Designing an antibody Fv against a Cas2 endoribonuclease

The target is Cas2, a CRISPR-associated endoribonuclease from Bacillaceae; the sequence used may be one domain of it. Cas2 proteins work with Cas1 in adding new spacers to CRISPR arrays.

Target sequence: MRSEMLQRKYYLICYDIENTKKRNKLAKWLLNYGIRVQKSVFEAYLSERDLEEMMQGAKPFIENGDSLRVYELTSEAYRNKRVIGEQLDYLPWENVII

The site is mostly helical. One part offers K25, K28, W29 and N32: two positive charges, an aromatic ring and a polar amide. Beside it lie R49, D50 and E53, which mix charges, and G57 and F61. Strand and loop residues such as R8, Y45, S47 and V96, with P92 and W93, complete the surface.

The binder is an antibody Fv with a heavy chain (VH) and a light chain (VL), each numbered sequentially from its first residue. Everything below, poses and rankings alike, is computed by a structure prediction model, and nothing has been measured.

Starting design: VH: QVQLVQSGAEVKKPGSSVKVSCKASGGSVDDFTLSWVRQAPGQGLEWMGWIIALIDKTNYAQKFQGRVIITADESSNTAYMELNSLKSEDTAVYYCAKGREFGQGGYRRRFPGALDIWGQGTMVTVSS VL: DIVLTQTPLSLPVSLGDQASISCRSSQSLLDDYGDNYLHWYLQKPGQSPKLLIYKASNRYSGVPDRFSGSGSGTDFTLKISRVEAEDLGVYFCSQGRLMSSSTFGAGTKLELK

Computed backbone of the complex, before any changes:
């Protein structure tokens, strides 16, 4: 049971932030946790600990009328997504480039 | 290429405070974690704390909690470490150092926690 | 706090020797994704530390391939396959990840016999 709580899961992270400077800073923060697949949409593969860390860092950017939503995806849902248009990055967690 | 340039050496009396600056160039202090690490003469490295200016968050080593204040000023692109209530055992070289840049994107994740660029160090001498 | 214990504290070598430095952590540094948040630095005399290895086994940009890191969980090793004069100095292991606290080992001085 505890090892299942530490397993990584797929997340869809969507936000609607009015202020452009705060929106850009939020996107910069989210790049620590996932890949940007659309202007205000990220995909991430995170443990619960990493998810909570991401959520804590996102809070300063959320003002009245703004929102950030996190949807947990099953592995099947993530694998079966369909894309029309530009080829985007996918989640390559095992590779690190400096 | 990011560079970190620190303020000059200081001589302080016990009970006083010191504030060391760390100016970044070639990148923004919002783009990475900035850590402070000190080294007493002939001794090893000691992590003091970090700031993530982007999210206005700090984390201090337990030993320094209550005595250290780490700040950053985005407009001057400079981080600061202030150490209060100085003692002779605080005599050390103080380094600022950065983690990897946030948001490099692409096919890669950048969470090493490792410190890839270091300032030149600032000698702080605390003597009676 | 996580304690990192380095052995040996002093490692006398001749140029061309293989060198091996150990770092042991009081707690596992392995995350649930399989990454070990253990890093290695070299501090040459009179210089700031420089990053060699991050996440146990990844060489930082510009680090020669004679340096290699290995280990997982609590036990980690830095190896130098053939020591050169520029490799002399003090080696530190460190643990840390984004938003966590960090600690350093006491250091291992690599020096000529």
């Amino acid at each position: 049971m505890r090892s299942e709580m530490l397993q990584r899961k797929y997340y869809l992270i969507c936000y609607d932030i009015e202020n452009t400077k705060k929106r850009n800073k939020l996107a910069k923060w989210l790049l620590n946790y996932g890949i940007r697949v659309q202007k205000s949409v990220f995909e991430a593969y995170l443990s619960e600990r990493d998810l909570e860390e991401m959520m804590q860092g996102a809070k300063p950017f959320i003002e009245n009328g703004d929102s950030l939503r996190v949807y947990e995806l099953t592995s099947e849902a993530y694998r079966n997504k369909r894309v029309i248009g530009e080829q985007l990055d996918y989640l390559p967690w095992e590779n690190v480039i400096i | 290429q990011v560079q970190l340039v620190q303020s000059g050496a200081e001589v302080k009396k016990p009970g006083s405070s010191v504030k060391v600056s760390c100016k970044a160039s070639g990148g923004s202090v919002d783009d990475f974690t900035l850590s402070w690490v000190r080294q007493a003469p002939g001794q090893g490295l000691e992590w003091m704390g970090w700031i993530i200016a982007l999210i206005d968050k700090t984390n201090y080593a337990q030993k320094f909690q209550g005595r250290v204040i780490i700040t950053a000023d985005e407009s001057s692109n400079t981080a600061y470490m202030e150490l209060n209530s100085l003692k002779s055992e605080d005599t050390a070289v103080y380094y600022c150092a950065k983690g990897r840049e946030f948001g490099q994107g692409g096919y890669r994740r950048r969470f090493p926690g490792a410190l890839d660029i270091w300032g030149q160090g600032t000698m702080v001498t605390v003597s009676s | 706090d996580i304690v990192l214990t380095q052995t040996p504290l002093s490692l006398p070598v001749s140029l061309g020797d293989q060198a091996s430095i150990s770092c042991r952590s009081s707690q596992s540094l392995l995350d649930d994704y399989g990454d070990n948040y253990l890093h290695w630095y070299l501090q040459k005399p009179g210089q700031s530390p420089k990053l060699l290895i991050y996440k146990a086994s990844n060489r930082y940009s510009g680090v020669p391939d004679r340096f290699s890191g290995s280990g997982s969980g609590t036990d980690f090793t830095l190896k130098i396959s053939r020591v050169e004069a520029e490799d002399l100095g003090v080696y530190f292991c460190s643990q840390g990840r984004l938003m966590s606290s960090s600690t350093f080992g006491a250091g291992t001085k690599l020096e000529l016999k």

In the starting model, VH D30 and E74 form salt bridges with target K25, and VH D31 forms one with K28. VH L54 and I55 lie against W29, as do VL L98 and M99. VH F102 rests on N32, VL Y33 meets R8 and W93, and VL R97 pairs with D50 while sitting near the like-charged R49. Each trial changes the parent sequence, meaning the best-ranked design so far.

Trial 1. Problem: VH F102 sits in CDR-H3. What does the mutation F102L do, trading an aromatic ring for a smaller greasy side chain? Solution: It ranks about level with the parent sequence, which stays unchanged. Both F102 and L102 rest on target N32. The backbone of VH G103 gains a hydrogen bond to N32, while VL L98 loses its contact there. Leucine probably supplies enough nonpolar surface to stand in for the ring.

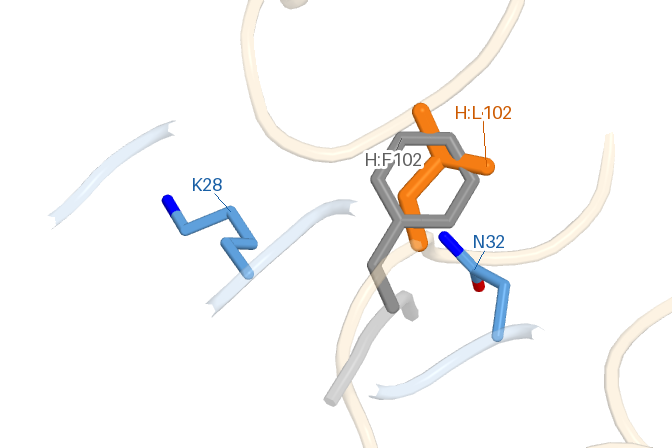
VH F102L beside target K28 and N32, with the old side chain gray, the new one orange and the target blue. Dashes in these pictures mark polar contacts in a single prediction; a bond that most other predictions lack is treated as absent in the text.

Trial 2. Problem: Two more CDR-H3 positions change together, G106D/R110W in VH. Does adding an acid at one and swapping a positive charge for a large ring at the other help? Solution: The pair ranks better and becomes the parent sequence. The contacts do not explain why: position 106 has no lasting target contact before or after, and position 110 only grazes N32 either way. The two mutations arrive together, so neither can claim the gain.

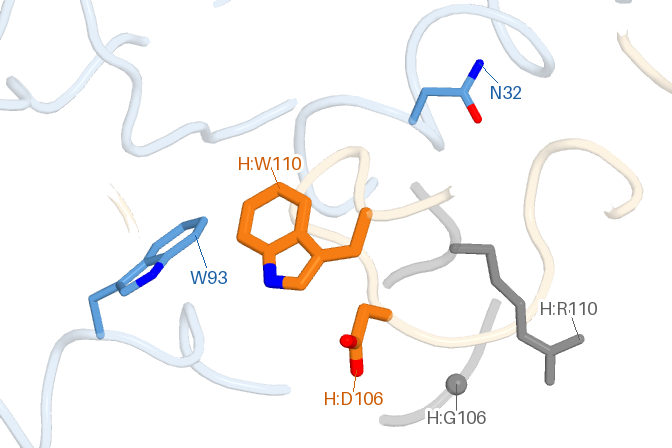
VH G106D and R110W, with target N32 and W93.

Trial 3. Problem: Two arginines are replaced, one in each chain: VH R108V in CDR-H3 and VL R97Y in CDR-L3. Can the interface spare both positive charges? Solution: The double mutant ranks worse, and the parent sequence stays. VL R97 had a salt bridge with target D50, despite its like-charged neighbor R49; Y97 lies against R49 and E53 instead. VH R108 only brushed R8 and N32, and V108 still grazes N32. Losing the charge pair with D50 is a likely cost, though the trial cannot separate the two changes.

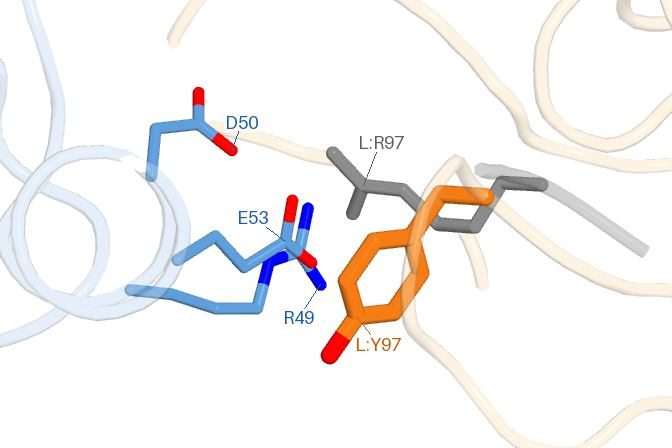
VL R97Y, with target R49, D50 and E53.

Trial 4. Problem: VH F102L returns, now in a parent sequence carrying D106 and W110. Does the new background alter its effect? Solution: It again ranks about the same, so F102 stays. Phenylalanine and leucine both rest on target N32, which fits the idea that this spot accepts either nonpolar side chain.

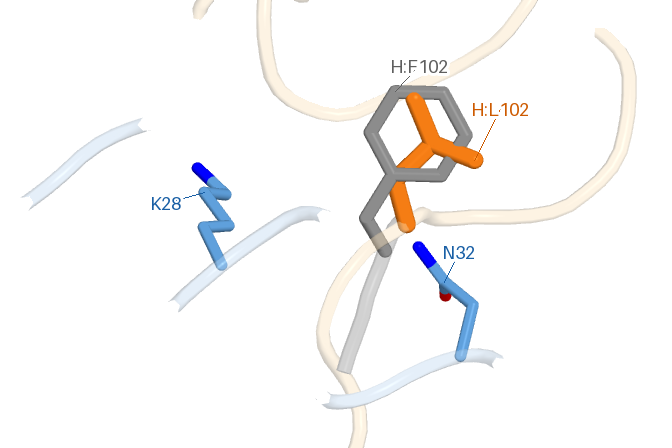
VH F102L in the second parent sequence, with target K28 and N32.

Trial 5. Problem: The same CDR-H3 position now receives a polar side chain, VH F102N. Could an amide facing the amide of target N32 do the job? Solution: It ranks worse, and the parent sequence is kept. F102 lay firmly against N32, whereas N102 only skims L31 and N32, and the modelled pose shifts. Asparagine is smaller and polar, so it probably cannot replace the nonpolar surface that is lost.

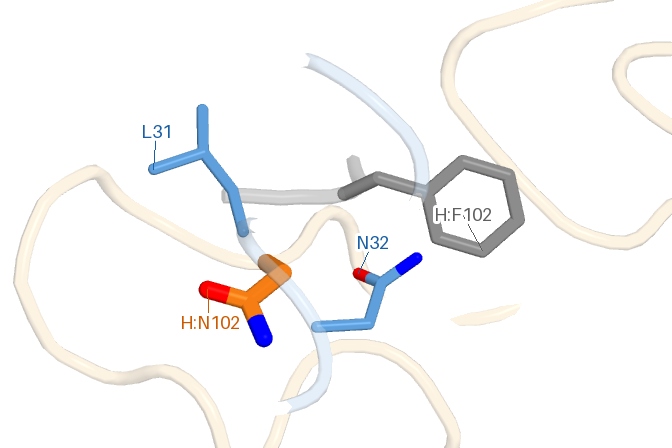
VH F102N, with target L31 and N32.

Trial 6. Problem: VH F102L is paired with VL S101P, which puts a rigid proline into CDR-L3. Does the combination behave differently from F102L alone? Solution: It ranks about the same, and the parent sequence does not change. L102 touches K28 and N32 only lightly here, and VL position 101 has no lasting target contact as serine or proline. With so little contact at 101, a small effect is unsurprising.

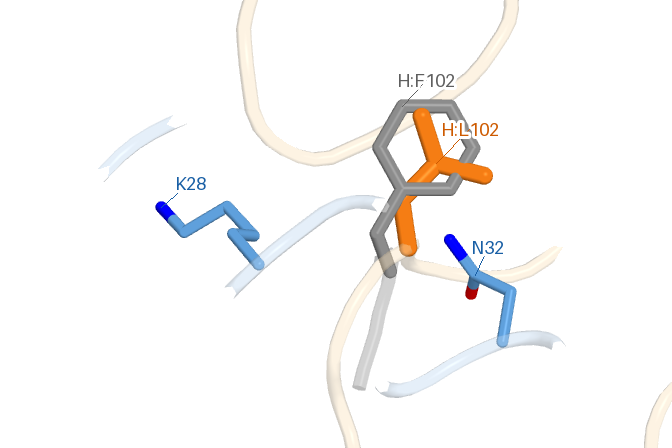
VH F102L from the double mutant, with target K28 and N32.

Trial 7. Problem: VH F102L is now joined by W110G, which removes a whole aromatic side chain from CDR-H3. Is that bulk needed? Solution: The pair F102L/W110G ranks better and becomes the parent sequence. L102 still rests on target N32, while W110 had only grazed it and G110 has no lasting contact. The pose shifts, and VH Y107 gains a backbone-to-backbone hydrogen bond with N32 and a hydrogen bond to D50. Since F102L alone made no difference in this same background, the gain probably needs W110G, by itself or in combination.

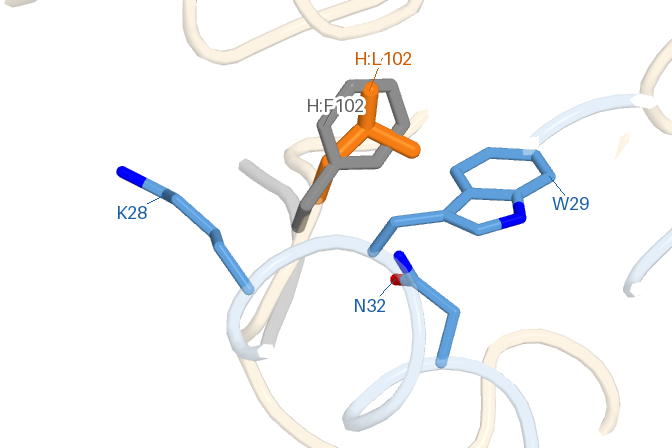
VH F102L from the double mutant, with target K28, W29 and N32.

Trial 8. Problem: Two nonpolar side chains are reshaped, VH I55L in CDR-H2 and VL M99F in CDR-L3. Is greasy character enough, or does shape matter? Solution: The double mutant ranks far worse, and the parent sequence stays. On paper both positions keep their partners: 55 still lies against target W29, G57 and F61, and 99 against W29 and E53. Yet the pose shifts, and VH Y107 loses its hydrogen bonds to N32 and D50. A poorer fit of the new shapes is a plausible cause, but which mutation is to blame remains open.

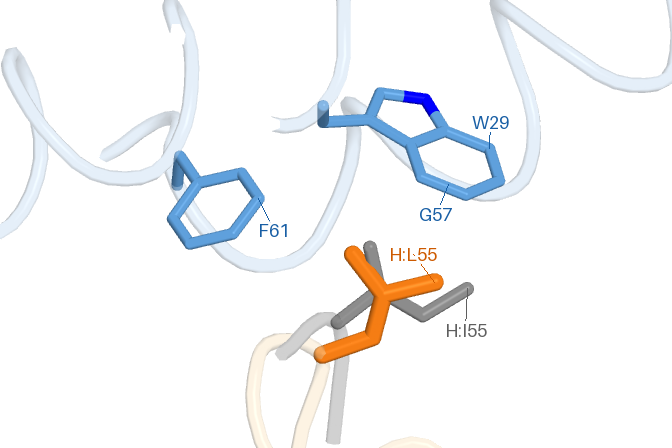
VH I55L, with target W29, G57 and F61.

Trial 9. Problem: VH Y107, in CDR-H3, becomes aspartate. Can a small acid take the place of tyrosine? Solution: Y107D ranks worse, so Y107 stays. The tyrosine lay against target N32 and Y33, hydrogen-bonded to D50 and shared a backbone-to-backbone hydrogen bond with N32; D107 keeps no lasting contact. Aspartate has no ring and carries the same charge as D50, so it is probably a poor substitute here.

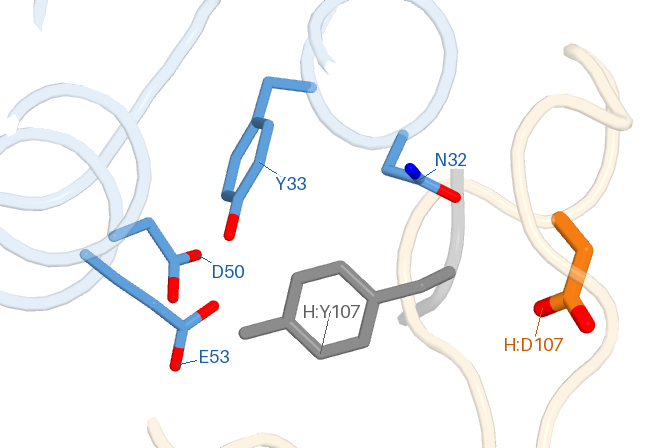
VH Y107D, with target N32, Y33, D50 and E53.

Trial 10. Problem: VH R100, near the start of CDR-H3, becomes glutamine. Does dropping this positive charge matter? Solution: R100Q ranks better and joins the parent sequence. R100 only grazed target N32, and Q100 has no lasting contact at all, so the contacts give no clear reason for the improvement.

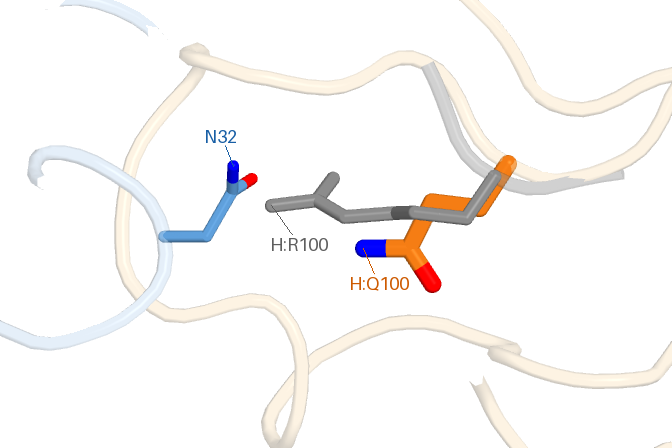
VH R100Q, with target N32.

Trial 11. Problem: Two light-chain positions change, D32L in CDR-L1 and L98H in CDR-L3. One becomes greasy, the other polar. How does the site respond? Solution: The double mutant ranks far worse, and the parent sequence stays. L32 rests on target L6 and R8, where D32 made only glancing contacts. H98 gives up W29 and E53 for a hydrogen bond to R49. The pose shifts, and VH R108 loses a salt bridge with D50. The new local contacts probably do not repay that wider loss, and the two mutations cannot be told apart.

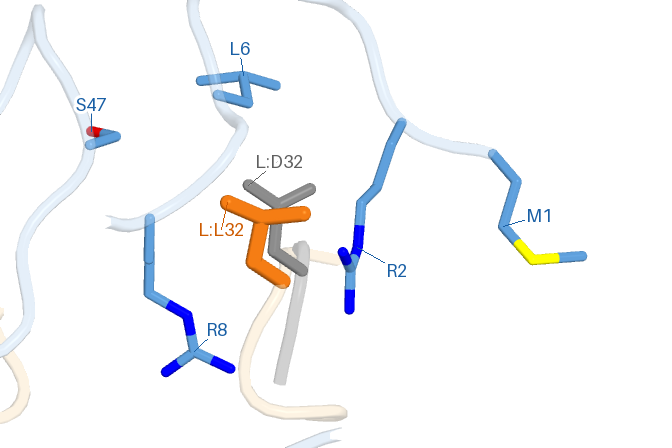
VL D32L, with target M1, R2, L6, R8 and S47.

Trial 12. Problem: VH L54, in CDR-H2, becomes tryptophan. Would a larger nonpolar side chain cover more of the target? Solution: L54W ranks far worse, and L54 is kept. The leucine lay against target K25, K28 and W29; with tryptophan, the model no longer places the binder with confidence, so its contacts cannot be read. The extra bulk probably does not fit.

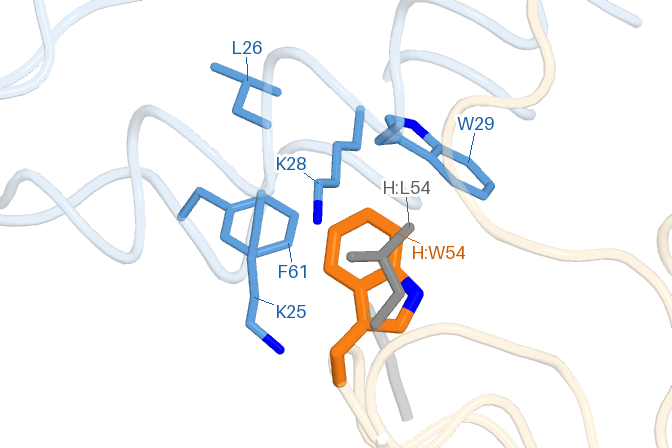
VH L54W, with target K25, L26, K28, W29 and F61.

Trial 13. Problem: VL S100, in CDR-L3, becomes glycine and loses its side chain. Is the serine worth keeping? Solution: S100G ranks better and enters the parent sequence, even though S100 had a hydrogen bond to target R49 that G100 cannot make. Elsewhere, VH R108 gains a hydrogen bond to the backbone of Y45, VH Y107 settles against D50, and VL D32 against S47. These gains may outweigh the lost bond.

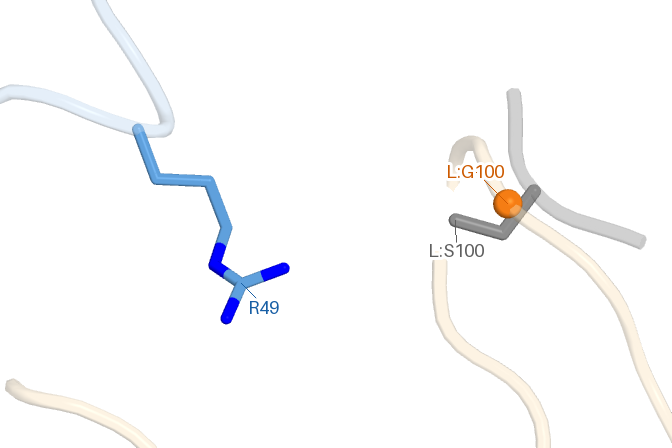
VL S100G, with target R49.

Trial 14. Problem: VH D106, in CDR-H3, becomes threonine, which is still small but uncharged. Is the acid needed? Solution: D106T ranks far worse, and D106 stays. The aspartate rested on target P92, while T106 has no lasting contact. Next door, Y107 loses its hydrogen bonds to N32 and D50. Perhaps the negative charge helps the loop hold its shape, but the contacts do not show how.

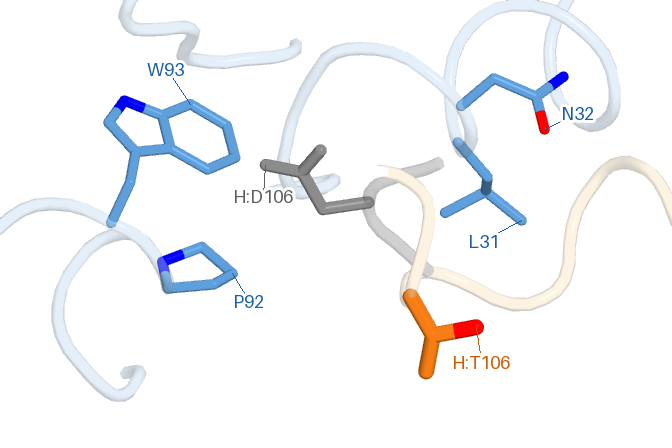
VH D106T, with target L31, N32, P92 and W93.

Trial 15. Problem: VH R109G strips a side chain from CDR-H3, while VL Y33R puts a positive charge in CDR-L1. Can the interface absorb both? Solution: The double mutant ranks far worse, and the parent sequence stays. R109 lay against target V96, and G109 touches nothing lastingly. Y33 touched R8, S47, D50 and W93, with hydrogen bonds to S47 and D50; R33 keeps R8 and gains a salt bridge with D50. VH Y107 also loses its bonds to N32 and D50. One salt bridge probably cannot replace so many contacts, though the blame cannot be divided.

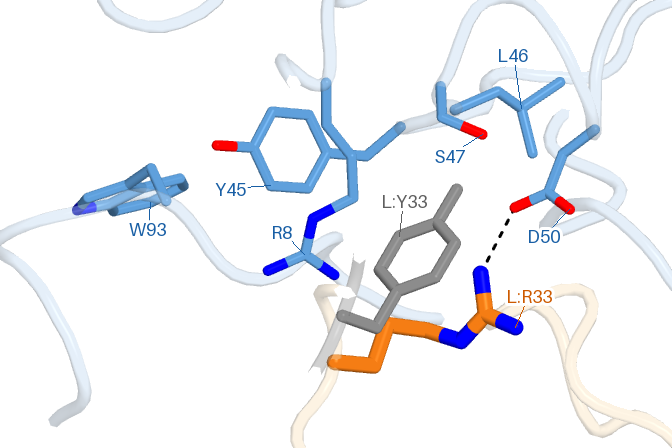
VL Y33R, with target R8, Y45, L46, S47, D50 and W93.

Trial 16. Problem: VH D106 is tested again, this time as phenylalanine. Does a big ring near target P92 do better than the acid? Solution: D106F ranks worse, and the parent sequence stays. F106 reaches Y33, G34, I35, L91 and P92, far more than D106 did. But VH R108 loses its hydrogen bond to the Y45 backbone and its contact with W93, and Y107 no longer rests on D50. The bulky ring probably gains its contacts at its neighbors' expense.

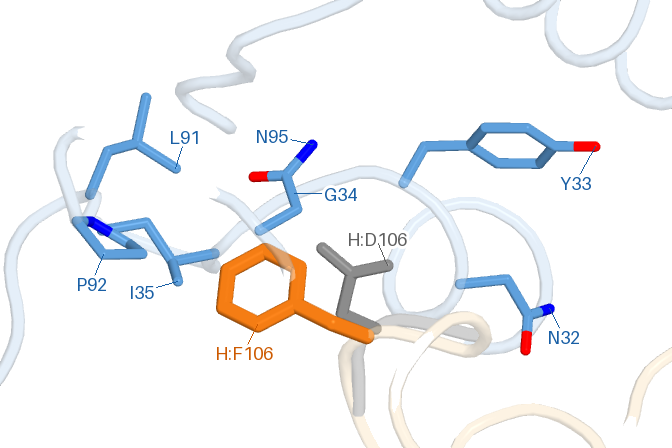
VH D106F, with target N32, Y33, G34, I35, L91, P92 and N95.

The overall best is the parent sequence set in trial 13. It carries R100Q/F102L/G106D/R110G in VH and S100G in VL, and ranks far better than the starting design.

Final design: VH: QVQLVQSGAEVKKPGSSVKVSCKASGGSVDDFTLSWVRQAPGQGLEWMGWIIALIDKTNYAQKFQGRVIITADESSNTAYMELNSLKSEDTAVYYCAKGQELGQGDYRRGFPGALDIWGQGTMVTVSS VL: DIVLTQTPLSLPVSLGDQASISCRSSQSLLDDYGDNYLHWYLQKPGQSPKLLIYKASNRYSGVPDRFSGSGSGTDFTLKISRVEAEDLGVYFCSQGRLMGSSTFGAGTKLELK

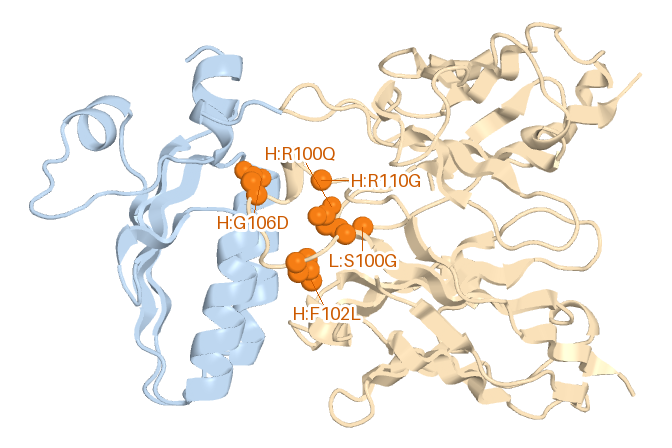
The whole final complex, with the target pale blue, the binder pale orange and the side chains that differ from the start shown as orange spheres.

What does this target want from a binder? The predictions favor a compact nonpolar side chain at VH 54 against K25, K28 and W29; leucine serves, and tryptophan does not. VH 102 wants a nonpolar side chain over N32, leucine or phenylalanine, rather than asparagine. VH 107 favors tyrosine, which bonds with N32 and D50, over aspartate. At VH 106, aspartate outranks both threonine and phenylalanine, so more contact is not always better. Little bulk seems needed at VH 110, and glutamine at VH 100 and glycine at VL 100 are favored.

Other lessons carry more doubt, because the mutations came in pairs. Keeping I55 in VH with M99 in VL, R108 in VH with R97 in VL, D32 with L98 in VL, and R109 in VH with Y33 in VL looks prudent, but no single residue in these pairs is proven essential. The acids D30, D31 and E74 in VH suit the lysines K25 and K28 by charge, though no trial tests them. Above all, the predictions warn against changes that disturb Y107 and R108, even when they add contacts of their own.